# Reading a nanobody interface, mutation by mutation

The target is 3,4-dihydroxy-2-butanone 4-phosphate synthase from Comamonadaceae, an enzyme of riboflavin biosynthesis.

Target sequence: MTSTSEASLASTGASTIEVTLMPEVIAQIAAGKPVLVLDDADRENEADLICAAERITPAVMAMMIRDGSGIVCLCITPDKASELRLRPMVEVNRSRFATAFTQSIEAAHGVTTGVSAKDRVQTIHCALRSTLEHSEIVSPGHVFPLIAKPGGTLERDGHTEAAVDLPWLAGLAPAGVLCELMNPDGTMAKGEQVARFAMEHGLACTTVAAIAAHRRELAASR

The site combines helices and loops from near both ends of the target chain, mixing nonpolar and charged side chains. The binder is a 122-residue nanobody with three binding loops, CDR1 to CDR3, numbered sequentially rather than by an antibody scheme.

Starting sequence: EVQLVESGGGLVQPGRSLTLSCAASGFTYDFPSMGWYRQAPGKQRELVAAIHSRKKVYADSVKGRFTISRDNAKNSIYLQMNSLRPEDTALYYCALLAFDLDSPYGLTKEYWGQGTQVTVSS

The two are predicted to dock like this:
């Protein structure tokens, strides 16, 4: 990829990212493409790669592992978490943003170490197929479930909620896979760095606020 | 098969303008990044301008002089080059970049045109 060697991130300074129109974002989610979702500058001030769990492929997972933090999270509804018999990772959540981790998971079958892109996709698919009566996952593992608030982005302005809302808006199972976008030097990608990544890979970009606004519009039109 | 066809290059005097066009066909990507790159003799290929959704980026050397645009109905991008300088002389390439869901390694596909020559000289 030679396209960006002459362009400088420094030449852009701090700027707001231009968001993709929500119908285009929803279409990309429905197609199984990852999208970039930013939260508020006053919150985490981070961009996450988000893909519908139902549609995830090894290609998307490989990008999350390679270009993201490698801490790959499966964002689910409280009902799905109950169906998987998942509990909060700790009794008292003292994390800065109260991110709702559970115990980690792994496919019971069809994986080797559970770490490769293929193995983590298998874990995601097994989690989606599992029911209270028939579990295809074990704990611990290398995929980290997060429990979204029941109201989604209308209740909490987090990436977890965005990752559940977007597949639901796309007509898919309300579960998403996310991983924080990073720079090659191990810092978190921000601002124009996110816009550059989106440009270099042809990915849609939106915000948690835009998702919430879209949901409010849909509710009002009923 | 993706095909990119550039046109609009030529010989012009300094200070004059040219418009480059790139028509894309044969692709199935809904949301590609497209752009113009240039390579002068003895130099590395460099980004000139790119467009993705409504976001445009420009190399510092062309800001304020060049404008990229997209016509979705014609599946085309354009580069309006004003106030041309001798250092703008190069072979200009159109490129299309898109994430490939079928890639076993999560690779972004790159497609390149054959290029159109722009020569700025008295």
């Amino acid at each position: 990829m030679t396209s960006t060697s002459e362009a400088s991130l420094a030449s852009t300074g701090a700027s707001t990212i231009e968001v993709t129109l929500m119908p285009e974002v929803i279409a990309q989610i429905a197609a199984g493409k990852p999208v970039l979702v930013l939260d508020d500058a006053d919150r985490e001030n981070e961009a996450d790669l988000i893909c519908a769990a139902e549609r995830i492929t090894p290609a998307v997972m490989a990008m999350m592992i390679r270009d993201g933090s490698g801490i790959v999270c499966l964002c689910i509804t409280p009902d799905k978490a109950s169906e998987l018999r998942l509990r909060p990772m700790v009794e008292v959540n003292r994390s800065r943003f109260a991110t709702a981790f559970t115990q980690s998971i792994e496919a019971a079958h069809g994986v080797t170490t559970g770490v490769s892109a293929k193995d983590r996709v298998q874990t995601i698919h097994c989690a989606l197929r599992s029911t209270l009566e028939h579990s295809e996952i074990v704990s611990p593992g290398h995929v980290f479930p997060l429990i979204a608030k029941p109201g989604g982005t209308l209740e909490r302005d987090g990436h977890t909620e965005a990752a559940v809302d977007l597949p639901w808006l796309a007509g898919l199972a309300p579960a998403g896979v996310l991983c924080e976008l990073m720079n090659p030097d191990g810092t978190m990608a921000k601002g124009e760095q996110v816009a550059r990544f989106a440009m270099e890979h042809g990915l849609a970009c939106t915000t948690v606020a835009a998702i919430a606004a879209h949901r409010r519009e849909l509710a009002a039109s009923r | 098969e993706v095909q990119l066809v550039e046109s609009g290059g030529g010989l012009v005097q300094p200070g004059r303008s040219l418009t480059l066009s790139c028509a894309a066909s044969g692709f199935t990507y809904d949301f590609p990044s497209m752009g113009w790159y240039r390579q002068a003799p003895g130099k590395q290929r460099e980004l000139v301008a790119a467009i993705h959704s409504r976001k445009k980026v420009y190399a510092d050397s062309v800001k304020g002089r060049f404008t990229i645009s997209r016509d979705n109905a014609k599946n085309s991008i354009y580069l309006q080059m004003n106030s041309l300088r001798p250092e703008d002389t190069a072979l200009y390439y159109c490129a299309l970049l898109a994430f490939d869901l079928d890639s076993p390694y999560g690779l972004t596909k790159e497609y390149w045109g054959q290029g159109t020559q722009v020569t700025v000289s008295s």

Every structure and binding verdict here comes from computation, not experiment. Each design is built on and compared with the best so far, called the incumbent.

## V57→L

Q: Binder V57, in CDR2, rests against target M199. Is V57→L good or bad for predicted binding?

A: Good, and the mutation is kept. Leucine still meets M199 and also reaches target A195 and R196. Its extra length probably covers more of this helix.

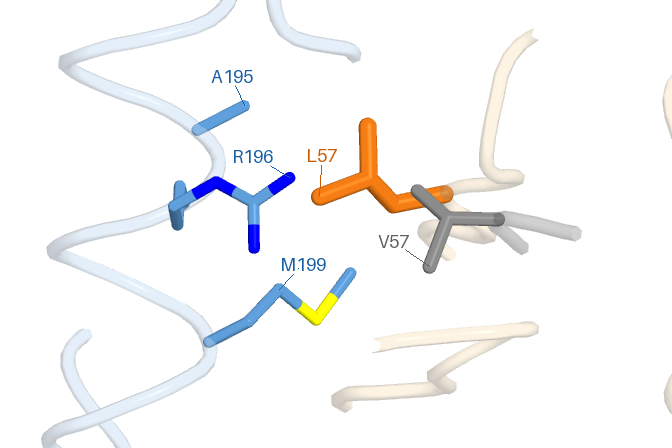
V57→L, with the old side chain gray, the new one orange, and target A195, R196 and M199 blue. Only one of the repeated predictions is pictured each time, with dashes for its possible hydrogen bonds; the text counts only contacts that most of the models share.

## H52→Y

Q: Binder H52, in CDR2, touches target M199, G202 and L203 and hydrogen-bonds to the L203 backbone. Does modelled binding get worse or better with H52→Y?

A: Far worse, most likely, so the incumbent stays. No reliable pose emerges, leaving no contacts to inspect. Tyrosine's larger, rigid ring may not fit here.

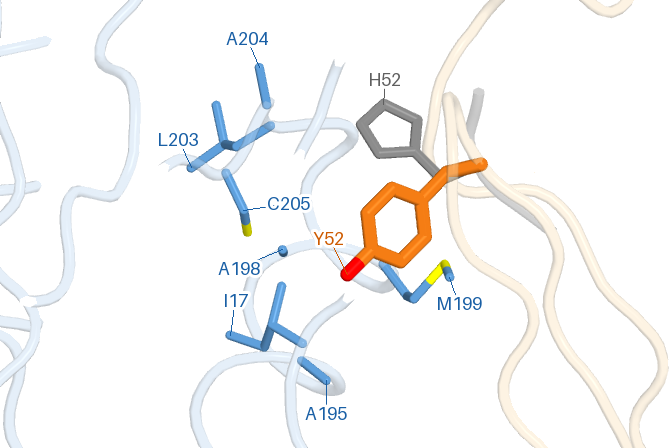
H52→Y overlaid on the incumbent's pose, near target A198, M199 and L203.

## F31→N and H52→M

Q: Binder F31, in CDR1, lies against target E24, Q28 and A204, while binder H52 meets target M199, G202 and L203. Do F31→N and H52→M together cost us anything in binding?

A: Yes, a large loss is predicted, and the pair is dropped. The binder cannot be placed with confidence, and this design alone cannot show which mutation is responsible.

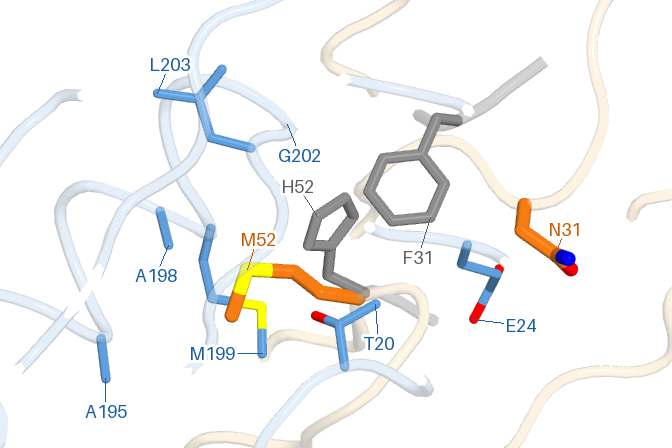
F31→N and H52→M overlaid on the incumbent's pose, near target T20, E24, M199 and L203.

## S103→R

Q: Binder S103, in CDR3, only grazes target A59. Does S103→R strengthen the binder's modelled hold?

A: No, predicted binding gets much weaker, and serine stays. With no dependable pose, contacts cannot explain why. A long, charged arginine may need room that serine does not.

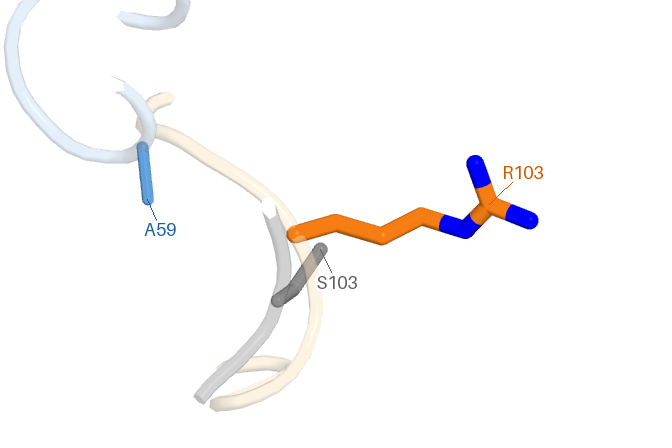
S103→R overlaid on the incumbent's pose, beside target A59.

## I51→F

Q: Binder I51, in CDR2, makes only glancing contact with target M199. Is the I51→F design better, worse or the same as the incumbent?

A: Far worse in the prediction, so it is set aside. Its placement on the target is uncertain. This position usually faces into a nanobody's core, where a bulky ring could distort CDR2.

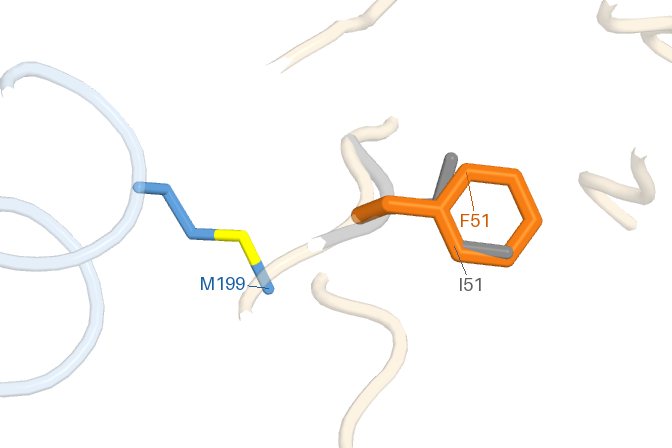
I51→F overlaid on the incumbent's pose, beside target M199.

## K55→L

Q: Binder K55, in CDR2, lies along target I17, E18 and M199. Good or bad for computed binding: K55→L?

A: Good, and this design becomes the incumbent. Leucine sits against target A195 and M199, a nonpolar patch that plausibly suits it better than a charged lysine.

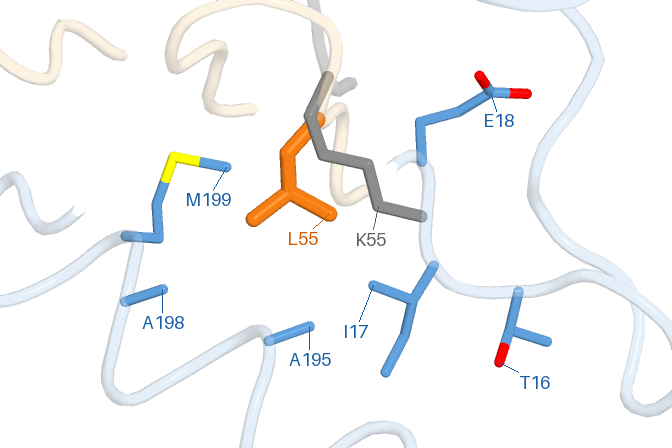
K55→L among target I17, E18, A195 and M199.

## F99→I

Q: Binder F99, in CDR3, nestles among target P34, A59, V60, M63 and L203, and its backbone hydrogen-bonds to that of target H201. Can you tell whether binding gets worse or better with F99→I?

A: Much worse, by the prediction, so phenylalanine remains. No trustworthy pose results. Isoleucine is also hydrophobic, but its shorter, branched shape probably cannot fill the space the ring occupies.

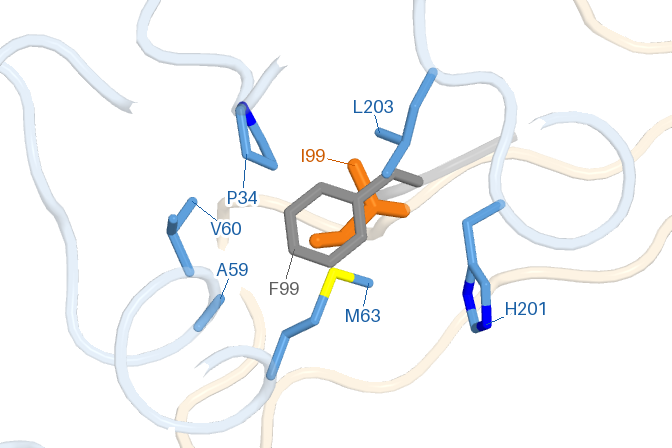
F99→I overlaid on the incumbent's pose, among target P34, V60, M63 and L203.

## L97→K

Q: Binder L97, in CDR3, leans on target E200. Does L97→K cost us any binding?

A: No, it brings a large predicted gain and is carried forward. Lysine keeps the contact and adds a salt bridge to E200, likely the main benefit, since leucine offers that charge no partner.

Binder Y37 also gains a hydrogen bond to E200, although binder E110 now puts a like charge nearby. Binder L57 exchanges its contact with target A195 for one with E192.

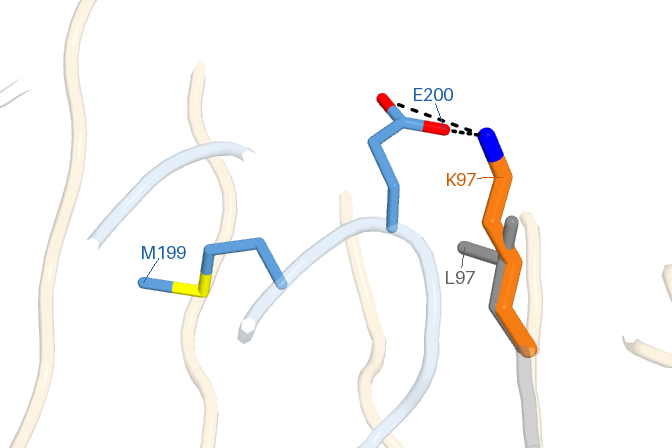
L97→K beside target M199 and E200.

## F31→I

Q: Binder F31 now spans target T20, E24, Q28 and A204. Does F31→I strengthen the hold on the target?

A: No, modelled binding gets weaker, and the incumbent stands. Isoleucine retains only Q28, suggesting that the ring's breadth matters. Binder D30 also loses its salt bridge to target K33, and binder Y37 its hydrogen bond to target E200.

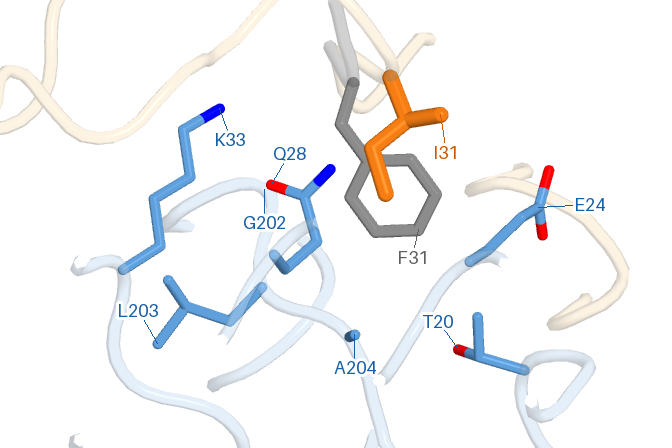
F31→I among target T20, E24, Q28 and A204.

## D30→K

Q: Binder D30, in CDR1, pairs with target K33 and hydrogen-bonds to target Q28, but sits near the like charge of target E24. Is D30→K better, worse or the same for binding?

A: Worse, as computed, so aspartate stays. Lysine finds no lasting target contact. Binder S53 gains a hydrogen bond to E24, but binder F31 slips off target T20 and A204. Aspartate's favorable partners apparently outweigh the nearby repulsion.

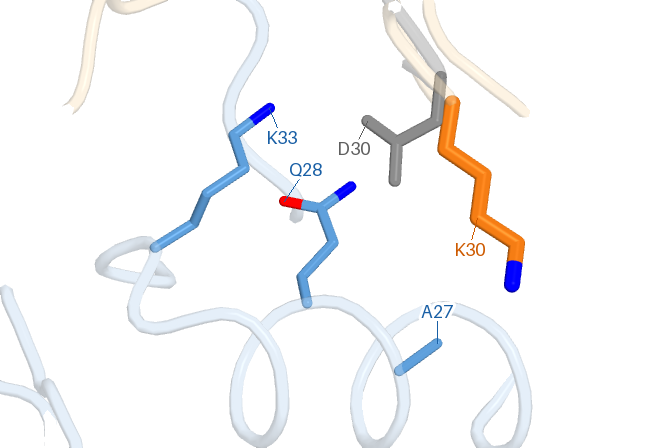
D30→K near target A27, Q28 and K33.

## F31→V

Q: Binder F31 still covers target T20, E24, Q28 and A204. Is F31→V good or bad for predicted binding?

A: Bad, and it is not kept. Valine touches only E24, probably being too small to bridge this surface. Binder S53 gains a hydrogen bond to E24, but binder D30 loses target K33, and binder R54 loses its hydrogen bond to the backbone of target V19.

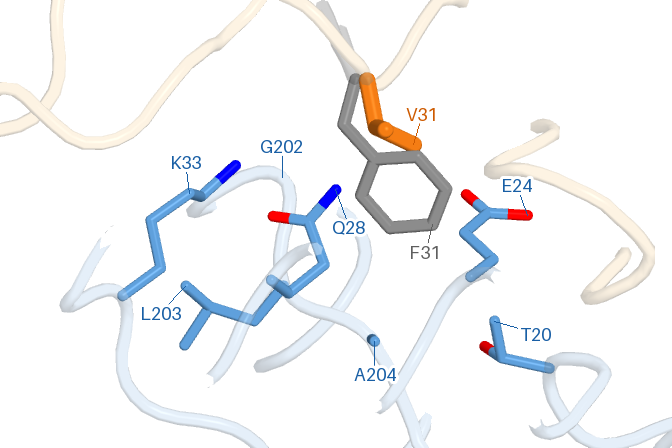
F31→V among target T20, E24, Q28 and A204.

## H52→M and Y105→S

Q: Binder H52 contacts target M199, G202 and L203, hydrogen-bonding to the L203 backbone. In CDR3, binder Y105 hydrogen-bonds through its own backbone to target R66. Does modelled binding get worse or better with H52→M plus Y105→S?

A: Better, most likely, and both join the incumbent. Methionine gives up the hydrogen bond but keeps histidine's neighbors and adds target A198, while serine makes no stable target contact. Binder S53 gains a hydrogen bond to target E24, and binder L57 regains target A195.

Flexible methionine may mold to this surface, but neither mutation is tested alone, so neither earns the credit. Its acceptance here does suggest that F31→N drove the earlier pair's predicted loss, though the backgrounds differ.

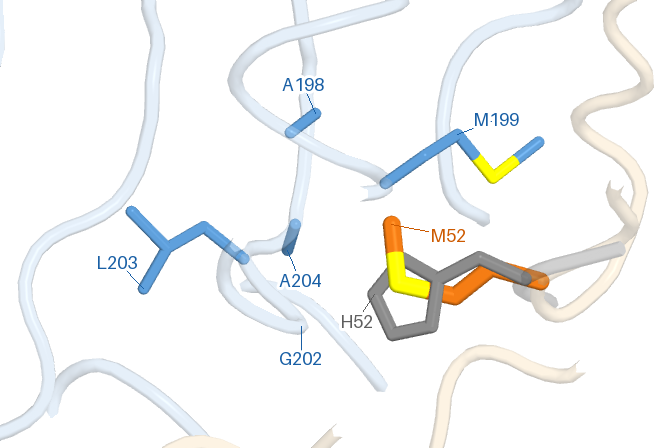
H52→M among target A198, M199, G202 and L203.

## L57→A

Q: Binder L57 now lies across target E192, A195, R196 and M199. Does L57→A cost us anything?

A: Yes, predicted binding drops, so leucine stays. Alanine reaches only M199, as valine did, which supports the idea that this position needs length.

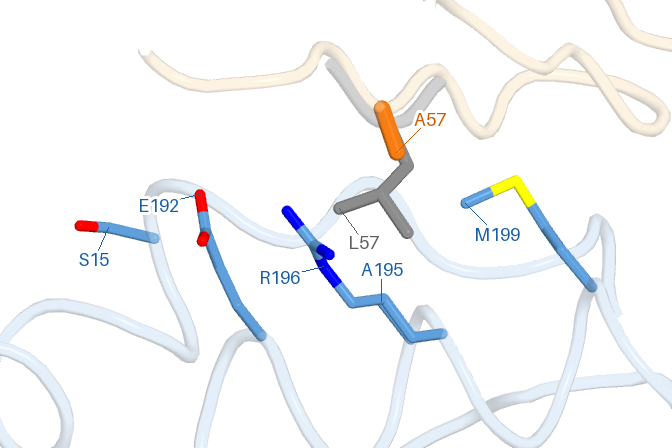
L57→A beside target E192, A195, R196 and M199.

## F31→V with M52 and S105 in place

Q: In this incumbent, binder F31 touches target T20, E24, Q28, L203 and A204. Does F31→V strengthen the hold in this setting?

A: No, computed binding weakens, and F31 is retained. Valine again meets only E24, binder D30 loses target K33, and binder L57 loses target A195. The changed surroundings do not appear to compensate for the missing ring.

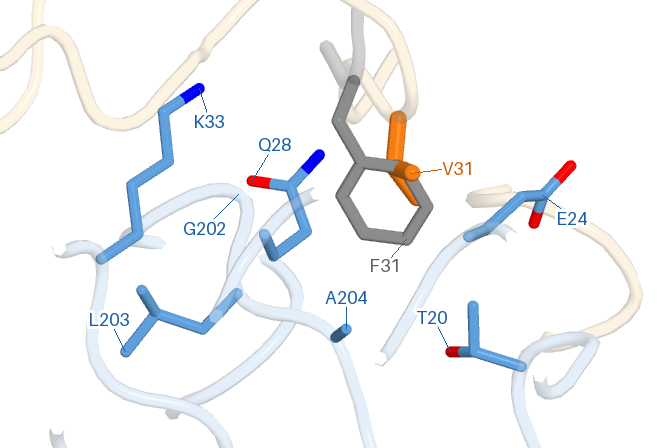
F31→V among target T20, E24, Q28, L203 and A204.

## A98→L

Q: Binder A98, in CDR3, just brushes target H201. Is the A98→L design better, worse or the same as the incumbent?

A: Worse in the prediction, so alanine stays. Leucine only skims target H201 and G202. Binder F99 gains a backbone hydrogen bond to target K33, but binder D30, F31 and L57 lose target K33, L203 and M199, respectively. The added bulk may nudge the whole binder out of position.

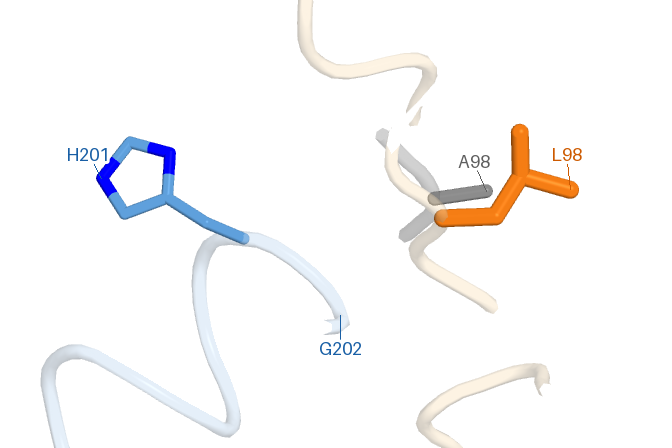
A98→L beside target H201 and G202.

## The resulting design

The best design of the series carries H52→M, K55→L, L97→K, V57→L and Y105→S. It ranks far above the start in predicted binding, and its interface is modelled with confidence.

Final sequence: EVQLVESGGGLVQPGRSLTLSCAASGFTYDFPSMGWYRQAPGKQRELVAAIMSRLKLYADSVKGRFTISRDNAKNSIYLQMNSLRPEDTALYYCALKAFDLDSPSGLTKEYWGQGTQVTVSS

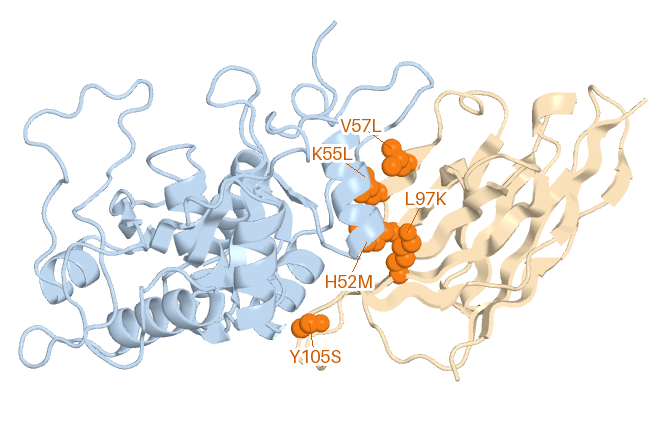
The whole final complex, with the target pale blue, the binder pale orange, and side chains that differ from the start as orange spheres.

## What this target wants

The predictions favor nonpolar coverage around target M199, supplied by leucines at binder positions 55 and 57. Methionine fits at 52, though it is favored only in combination with S105. Broad aromatic rings are preferred at binder 31, spanning target T20, Q28 and A204, and at binder 99, against target P34, V60 and M63.

The predictions also favor matched charges: above all binder K97 with target E200, and also binder D30 with target K33. Binder R54 with target E18 and binder K63 with target E192 form further modelled salt bridges, though no mutation tests them.

They argue against shrinking binder 31, 57 or 99, reversing the charge at 30, or putting tyrosine at 52. They also disfavor the larger side chains tried at binder 51, 98 and 103, where little contact with the target need not mean room to spare.